User: Here is the problem as I see it. The target offers a nanobody a greasy strip along a helix and a nearby loop, but acidic side chains flank it, with a histidine, a lysine and a glutamine close by. A binder has to cover the grease without stranding its own polar groups or crowding the acids. The target is a bacterial two-component response regulator, perhaps only one domain of it.
Target sequence: MVKILLVEDNEMNRDMLKRRLFRKGYEVFIAVDGAEGVELAHSKMPDLILMDMSLPVMDGWEATRQIKADPKTKAIPVIALTAHAMAGDREKCLAAGCNDYDTKPVEFSRLLDKIEVCLKKATAP
Starting nanobody: QVQLVESGGGLVQPGGSLRLSCVASGFTSSPPPTNWFRQAPGKEREFVAGVIISIGYTYYADSVKGRFTVSRDDAKNTVYLQMNSLKPEDTGVYYCKRYDSDSDEFLWGQGTQVTVSS

Predicted complex (target, then binder):
């Protein structure tokens, strides 16, 4: 079963996304800040990470940088979830090492397509 | 069942130092990050510093960078907060905190009082 780590501090957002992903057959682990996200990336070794970038304590940009700097976890694809901003958010995602990004509020069909693309790339021979 | 217990607080003059301890009782094979928070009277709890125990990565609020250091003793299941160059604005009750992803519950210690006053 494909494992997704969802890093999101807002309870309604994480409950909604977890339920929708579960209905699509994914196993979902939850982290509520960036530090927990980095820890669960190491301990659970998910197949993909959905990383909200606006987190308290440790934001998603720093969490992504830590995941991508570590040889154990750097191969795990990360999709950033950001509030839509003008120019710069896509460049910040690329600079942090994100594999893709999507904007909030999340449109699930678009997010699901991005998840599938990232998963295919991660398993390509 | 994990419990967190803080100790090491006290009264200290400005510029002084204290070392707080957060002892985790109970077993976990993959301990979550341990974060220090503080609460001054009439204010909300605020993040101070933390550590991702599995990899030893430490992180700090801007207000304490360069003055506070987090360390750990894994054999004792203990995380330390070394507080140097203390200021009156560091006064408050200091808590350590973990999040348990399986139960979706926050785990807080009971707190230890730090008072910085001349």
């Amino acid at each position: 079963m494909v494992k997704i780590l969802l890093v999101e501090d807002n309870e309604m957002n994480r409950d909604m996304l977890k339920r929708r992903l579960f209905r699509k057959g994914y196993e979902v682990f939850i982290a509520v800040d960036g530090a927990e996200g980095v820890e669960l990336a190491h301990s659970k070794m998910p197949d993909l990470i959905l990383m909200d970038m606006s987190l308290p304590v440790m934001d998603g940009w720093e969490a992504t940088r830590q995941i991508k700097a570590d040889p154990k976890t750097k191969a795990i694809p990360v999709i950033a979830l950001t509030a839509h901003a003008m120019a710069g958010d896509r460049e910040k995602c690329l600079a942090a090492g994100c594999n893709d990004y999507d904007t909030k509020p999340v449109e699930f069909s678009r997010l699901l397509d991005k998840i599938e693309v990232c998963l295919k790339k991660a398993t390509a021979p | 069942q994990v419990q967190l217990v803080e100790s090491g607080g006290g009264l200290v003059q400005p510029g002084g130092s204290l070392r707080l301890s957060c002892v985790a009782s109970g077993f976990t094979s993959s301990p979550p990050p341990t974060n220090w928070f503080r609460q001054a009277p009439g204010k909300e709890r605020e993040f101070v510093a933390g550590v991702i125990i599995s990899i030893g990565y430490t992180y700090y609020a801007d207000s304490v960078k360069g003055r506070f250091t987090v360390s750990r003793d894994d054999a004792k299941n203990t995380v330390y907060l070394q507080m140097n160059s203390l200021k009156p604005e560091d006064t408050g009750v200091y808590y350590c905190k973990r999040y348990d992803s399986d139960s979706d519950e926050f785990l807080w210690g009971q707190g230890t009082q730090v008072t910085v006053s001349s």

Advisor: Two notes first. Every structure and binding effect we discuss is computed; none has been measured. And residues are numbered straight along each chain, not by an antibody scheme.

In the starting model, CDR2 does much of the work: Ile52 lies on the target's Ala35, Val38 and Glu39, while Tyr57 and Tyr59 reach Met58. Pro33 in CDR1 covers Ala35, Glu36 and Glu39, and Tyr99 in CDR3 meets Val32 and Glu36.

User: Take S30N with Y57F. Ser30, in CDR1, hydrogen-bonds to Glu39. Tyr57 lies against Met58 and Gln66 and hydrogen-bonds to Glu62 and Gln66. True or false: this variant is predicted to bind less tightly than the starting design?

Advisor: False; it is predicted to bind more tightly, so both swaps carry forward. Asn30 only grazes Glu39 and Ser43, and Phe57 keeps Met58 and Gln66 but gives up the hydrogen bonds. Phenylalanine has no hydroxyl, so those bonds were probably dispensable here. The pair came together, so neither swap earns the credit alone.

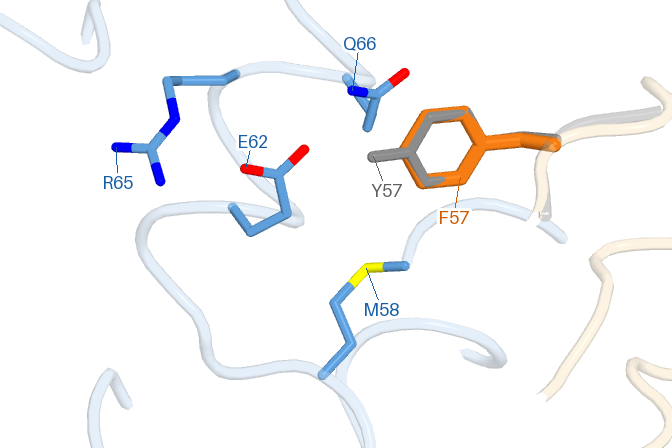
Y57F beside the target's Met58, Glu62, Arg65 and Gln66, with the old side chain gray, the new one orange and target residues blue. Only one of the repeated predictions is pictured each time, with dashes for its possible hydrogen bonds; the text counts only contacts that most of the models share.

User: Next is P32L, also in CDR1. Pro32 has only a glancing contact with Glu36. How would predicted binding shift if the current lead took on this swap?

Advisor: It would likely weaken, and by a lot, so Pro32 stays. Leu32 has no reliably modelled position, so contacts can't explain the drop. One possibility is that swapping rigid proline for a flexible residue disturbs the loop.

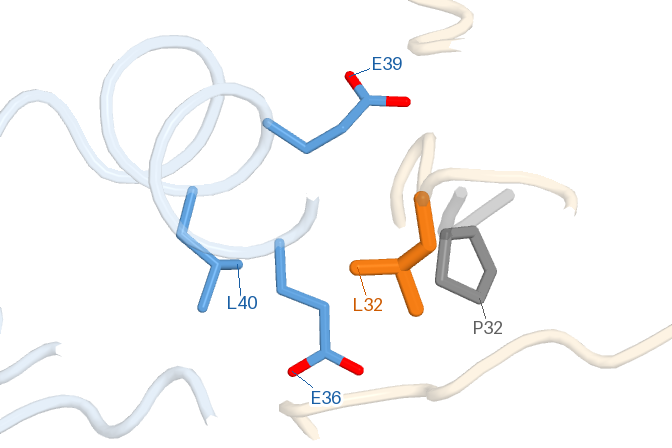
P32L near the target's Glu36, Glu39 and Leu40.

User: Now three CDR2 swaps at once: S54R, F57Y and Y59L. Ser54 hydrogen-bonds to Glu39, Phe57 covers Met58 and Gln66, and Tyr59 touches Ala35, Val57 and Met58. Does the trio make the binder stickier, by prediction?

Advisor: No, far less sticky, and the current lead is unchanged. None of the three new side chains is placed reliably. Leucine does lose Tyr59's aromatic ring, which may hurt, but the combination can't tell us which swap is to blame.

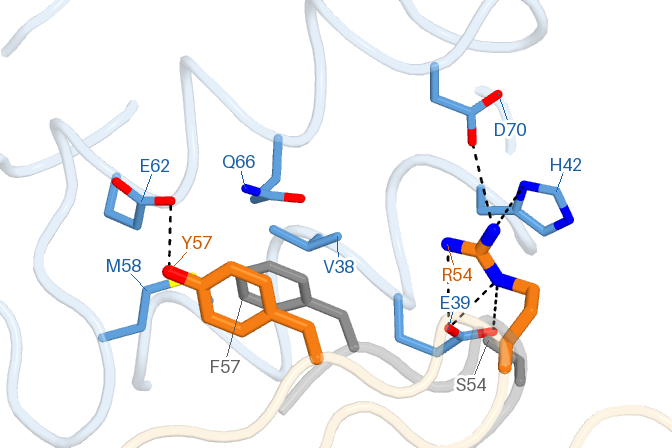
S54R and F57Y near the target's Val38, Glu39, His42, Met58, Glu62, Gln66 and Asp70.

User: What about I52R alone? Ile52 sits in CDR2 against Ala35, Val38 and Glu39. Real talk, is a positive charge there bad news for predicted binding?

Advisor: Yes, predicted binding suffers badly, and Ile52 stays. Yet Arg52 looks busy: it touches Val38, hydrogen-bonds to Gln66 and forms a salt bridge with Asp70. The whole pose shifts, though. Lys97 gains a salt bridge with Glu36, while Pro33 leaves Ala35 and Glu36 and Ser54 loses its bond to Glu39. Probably a long, charged side chain fits poorly where a compact greasy one sat.

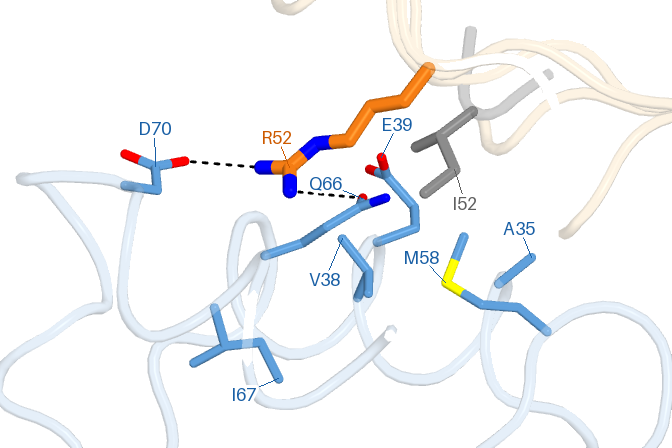
I52R near the target's Ala35, Val38, Glu39, Met58, Gln66, Ile67 and Asp70.

User: I'm deciding whether to order N30Q with Y99E. Asn30 grazes Glu39 and Ser43; Tyr99, in CDR3, lies against Val32 and Glu36. Is it predicted to bind better or worse than the current lead?

Advisor: Worse; predicted binding drops sharply, and neither swap is kept. The new contacts can't be read with any assurance. Glu99 would bring a negative charge towards Glu36, so repulsion is a plausible cause, though N30Q is not cleared.

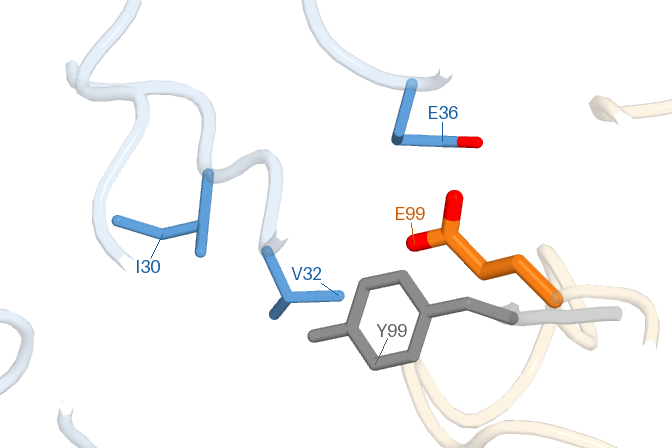
Y99E near the target's Ile30, Val32 and Glu36, with the variant laid onto the earlier design's pose.

User: Consider P33W, Y99F and S101R together. Pro33 covers Ala35, Glu36 and Glu39, Tyr99 meets Val32 and Glu36, and Ser101 in CDR3 skims Ile30, Glu36 and Leu40. True or false: this variant is predicted to bind less tightly than the current lead?

Advisor: True, much less tightly, so all three are dropped. The model gives no dependable contacts for them. Tryptophan is far bulkier than proline and may not fit, but the three effects can't be separated.

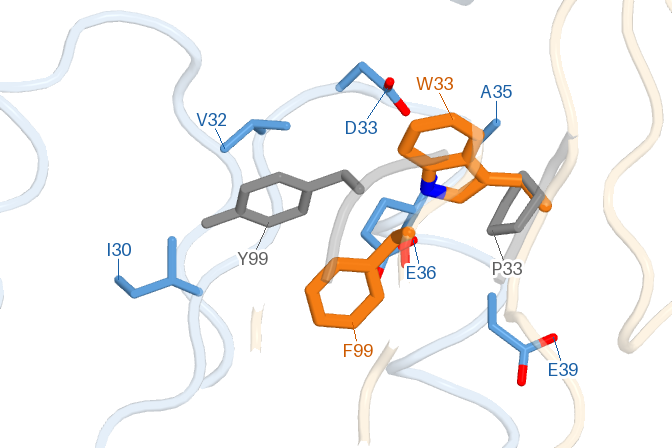
P33W and Y99F near the target's Ile30, Val32, Asp33, Ala35, Glu36 and Glu39, with the variant laid onto the earlier design's pose.

User: Back to position 30, with N30Y alone. Asn30 grazes Glu39 and Ser43. How would predicted binding shift with a large aromatic there?

Advisor: It would probably weaken, plainly though not drastically, and Asn30 stays. Tyr30 just skims Glu39, so its extra size buys little. Over in CDR3, Asp104 loses its salt bridge with Arg14, but also its closeness to the like-charged Glu11. That lost salt bridge may explain part of the decline.

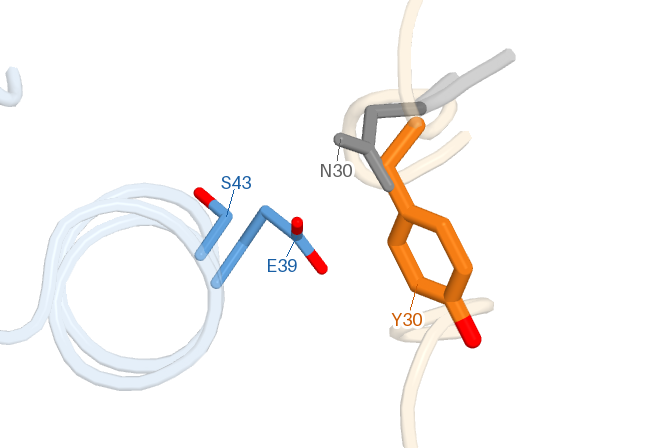
N30Y near the target's Glu39 and Ser43.

User: Now I55T in CDR2, where greasy Ile55 rests on His42. Does this swap make the binder stickier, by prediction?

Advisor: Yes, stickier, and I55T joins the current lead alongside S30N and Y57F. Thr55 hydrogen-bonds to Gln66, and the pose shifts: Ile52 reaches Met58, Phe57 reaches Glu62 and Ser54 bonds to Asp70. In exchange, Pro33 gives up Ala35 and Glu36, and Ile52 gives up Ala35. A small polar side chain probably suits Gln66 better than a greasy one.

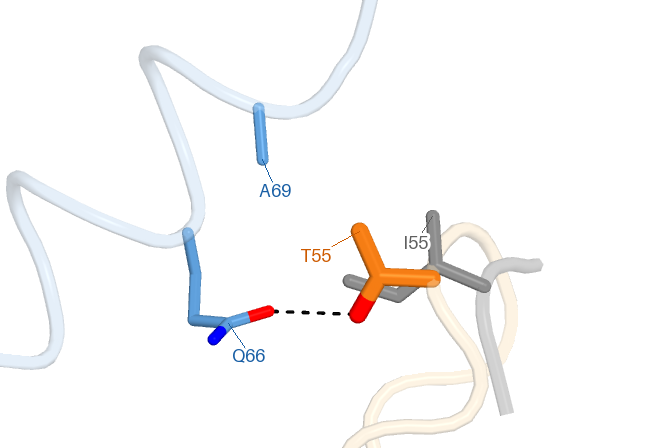
I55T near the target's Gln66 and Ala69, with the old binder laid onto the new pose.

User: In that new pose, take I52F, S54G and Y99R. Ile52 covers Val38 and Met58, Ser54 bonds to Asp70, and Tyr99 lies on Glu39, Leu40 and Ser43. Real talk, is this bad news for predicted binding?

Advisor: Yes, predicted binding falls a long way, and none is carried forward. The replacements aren't placed reliably. Glycine has no side chain to keep Ser54's hydrogen bond, a likely cost, but the other two swaps could matter as much.

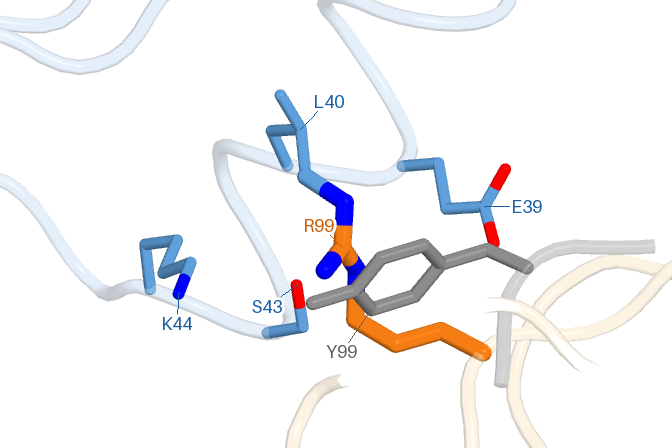
Y99R near the target's Glu39, Leu40, Ser43 and Lys44.

User: P32L deserves another look, since the pose has moved. Pro32 now has no lasting contact with the target. I'm deciding whether to order it: is it predicted better or worse than the current lead?

Advisor: Worse, again by a wide margin, so Pro32 remains. Leu32 finds no lasting partner on the target either, so the contacts leave the drop unexplained.

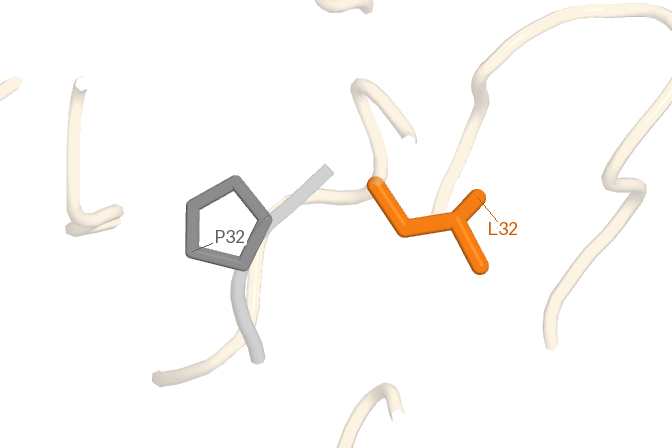
P32L, with the old binder laid onto the new pose and no target residue close enough to be drawn.

User: Y99L, then, by itself. Tyr99 lies on Glu39, Leu40 and Ser43. True or false: the variant is predicted to bind less tightly than the current lead?

Advisor: True, far less tightly, and Tyr99 stays. Leu99 holds on to Leu40 alone, and its CDR3 neighbor Phe106 comes away from Glu39 and Leu40. Leucine is smaller and lacks the ring, so it probably covers too little of this mixed surface.

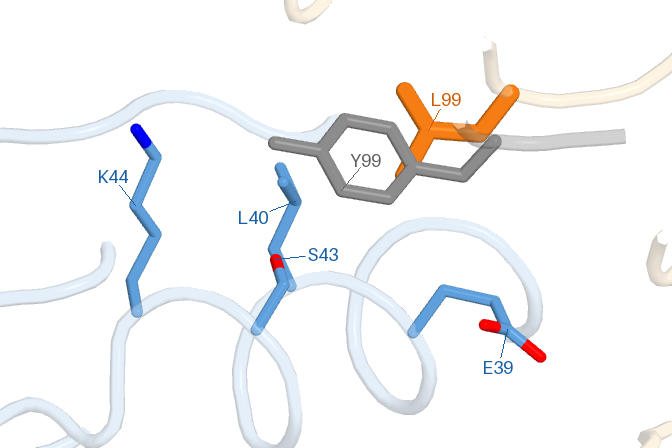
Y99L near the target's Glu39, Leu40, Ser43 and Lys44.

User: I52N puts a small polar side chain where Ile52 covers Val38 and Met58. How would predicted binding shift?

Advisor: It would likely weaken greatly, and Ile52 stays. Asn52 can't be placed with assurance, but a polar amide is probably a poor match for the valine and methionine.

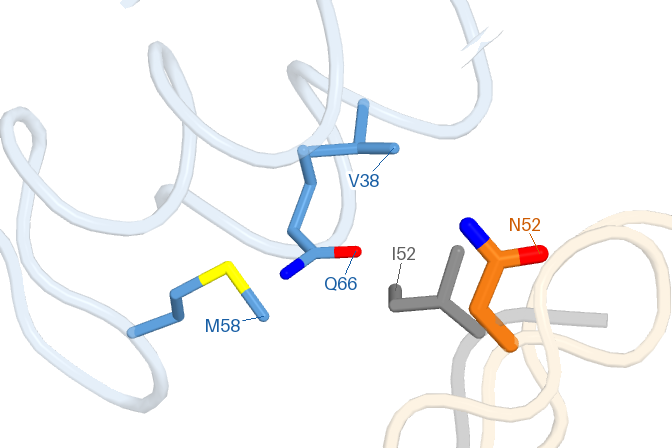
I52N near the target's Val38, Met58 and Gln66, with the variant laid onto the earlier design's pose.

User: Next, P33Y with F57N. Pro33 touches Glu39; Phe57 covers Met58, Glu62 and Gln66. Does the pair make the binder stickier, by prediction?

Advisor: No, much less sticky, and both are dropped. Tyr33 only skims Glu39 and His42, Asn57 loses the target altogether, and Ile52 trades Val38 for Gln66. Asparagine is probably too small to replace the phenylalanine, though P33Y may share the blame.

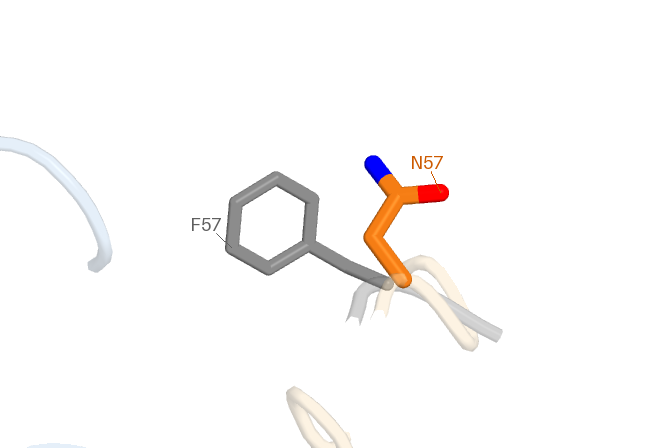
F57N, with the old binder laid onto the new pose and no target residue close enough to be drawn.

User: I52Y with Y59K: Ile52 covers Val38 and Met58, and Tyr59 covers Ala35 and Met58. Real talk, is it bad news for predicted binding?

Advisor: Yes, predicted binding suffers heavily, and the current lead holds. Neither new side chain has a trustworthy position. Lys59 would set a charge against greasy Ala35 and Met58, a plausible penalty, but the two swaps aren't separated.

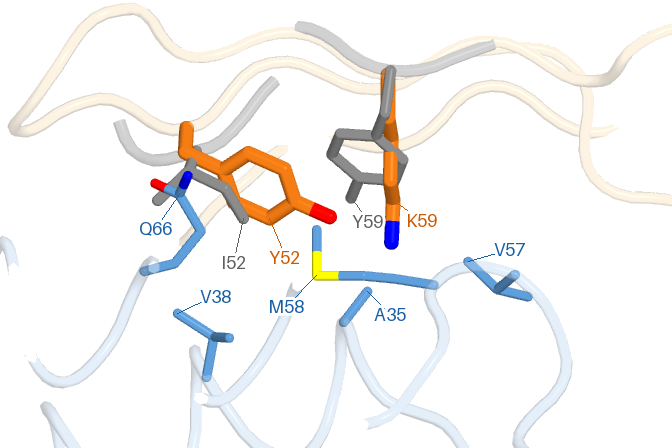
I52Y and Y59K near the target's Ala35, Val38, Val57, Met58 and Gln66, with the variant laid onto the earlier design's pose.

User: I'm deciding whether to order T34D, Y59R and D104P together. Thr34 in CDR1 has no lasting target contact, Tyr59 covers Ala35 and Met58, and Asp104 forms a salt bridge with Lys44. Better or worse than the current lead, by prediction?

Advisor: Worse, by a large predicted margin; all three are rejected. Their new contacts are unclear, but proline carries no charge, so D104P must forfeit the salt bridge. That probably costs something, with the other swaps' shares unknown.

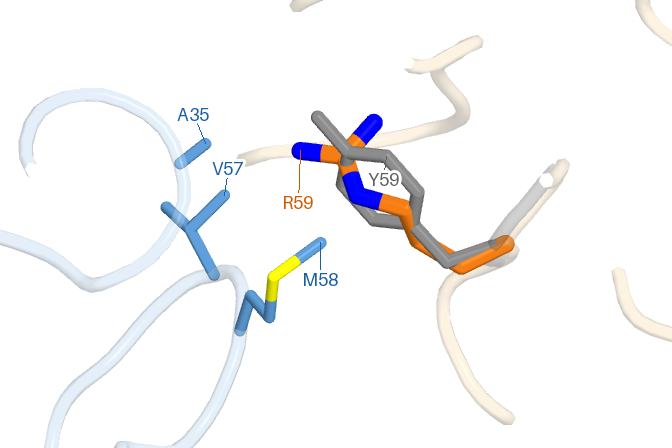
Y59R near the target's Ala35, Val57 and Met58, with the variant laid onto the earlier design's pose.

User: Y59F with F106W keeps both positions aromatic. Tyr59 covers Ala35 and Met58; Phe106 covers Glu36, Glu39 and Leu40. True or false: this variant is predicted to bind less tightly than the current lead?

Advisor: False; predicted binding is roughly equal, so the current lead is kept as it was. Phe59 keeps its partners and adds Val57, while Trp106 touches the same residues as before. Retaining a ring at each position probably preserves the fit.

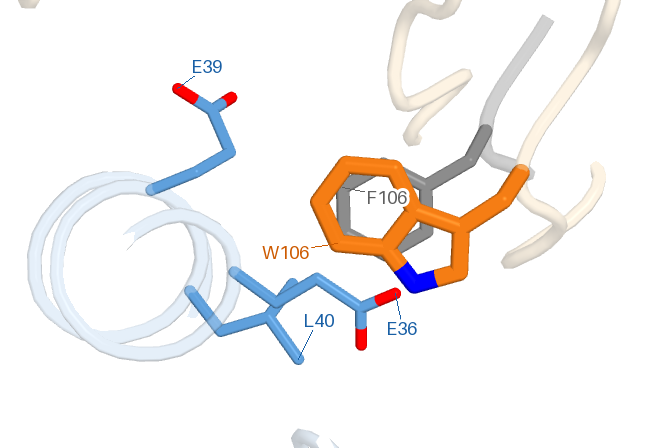
F106W near the target's Glu36, Glu39 and Leu40.

User: And Y99M, a long, flexible, greasy side chain in place of the tyrosine on Glu39, Leu40 and Ser43? How would predicted binding shift?

Advisor: It would likely weaken severely, and Tyr99 stays. Met99 isn't placed reliably. As with leucine, the missing aromatic ring and hydroxyl are the likely problem.

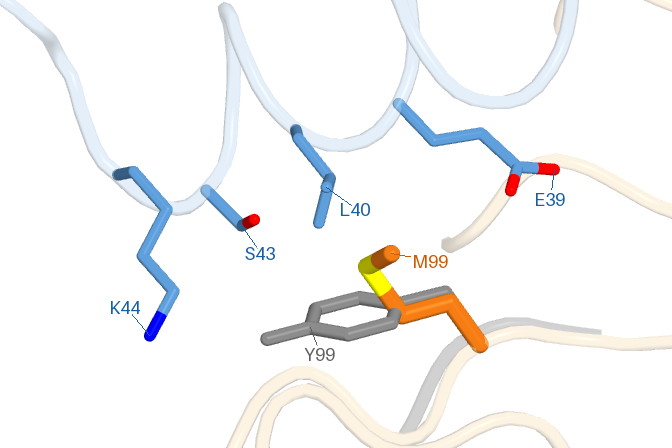
Y99M near the target's Glu39, Leu40, Ser43 and Lys44, with the variant laid onto the earlier design's pose.

User: Now P32L, P33I and F57Y together. Pro32 has no lasting contact, Pro33 touches Glu39, and Phe57 covers Met58, Glu62 and Gln66. Does the trio make the binder stickier, by prediction?

Advisor: Yes, much stickier, and all three carry forward. Leu32 now lies on Val38, Glu39 and His42. Ile33 covers Ala35 and Val38, and its backbone hydrogen-bonds to Glu39. Tyr57 leaves Met58 but hydrogen-bonds to Glu62 while still touching Gln66. There are losses: Ile52 swaps Val38 and Met58 for Gln66, and Ser54 drops Asp70. The greasy CDR1 pair probably helps by covering the strip, but P32L alone was predicted to hurt, so the gain depends on its company.

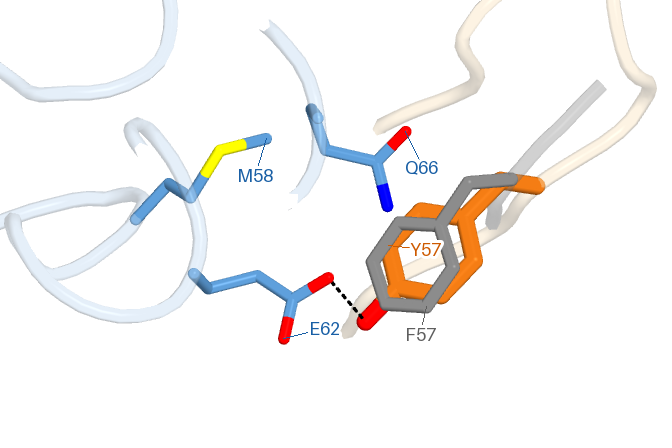
F57Y near the target's Met58, Glu62 and Gln66.

User: So where does that leave the design?

Advisor: This is the best predicted binder overall, and by a large margin over the start. It carries S30N, P32L, P33I and I55T, with Tyr57 restored.
Final nanobody: QVQLVESGGGLVQPGGSLRLSCVASGFTSNPLITNWFRQAPGKEREFVAGVIISTGYTYYADSVKGRFTVSRDDAKNTVYLQMNSLKPEDTGVYYCKRYDSDSDEFLWGQGTQVTVSS

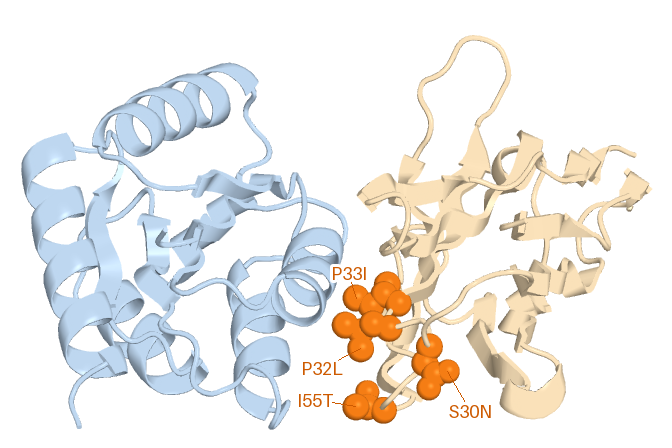
The whole final complex, with the target pale blue, the binder pale orange and the side chains that differ from the start shown as orange spheres.

User: What does this target want from a binder, then?

Advisor: The predictions favor greasy side chains at 32 and 33 to cover Ala35 and Val38, but as a set with Tyr57; leucine at 32 alone is predicted to fail. They favor keeping isoleucine at 52: arginine and asparagine each did badly alone, and phenylalanine and tyrosine did badly in combinations.

In CDR3, they favor tyrosine at 99, on Glu39, Leu40 and Ser43; leucine and methionine each failed alone in the model. An aromatic at 106 suits Glu36, Glu39 and Leu40, and Asp104 and Lys97 are worth keeping for their modelled salt bridges with Lys44 and Glu36.

In CDR2, threonine at 55 looks better than isoleucine. Position 57 is predicted to accept phenylalanine or tyrosine depending on its neighbors, and 59 seems to want an aromatic, though its leucine, lysine and arginine versions were only tested alongside other swaps. Avoid a bulky aromatic at 30, and be wary of negative charge at 99, near the target's glutamates, although that case was never isolated.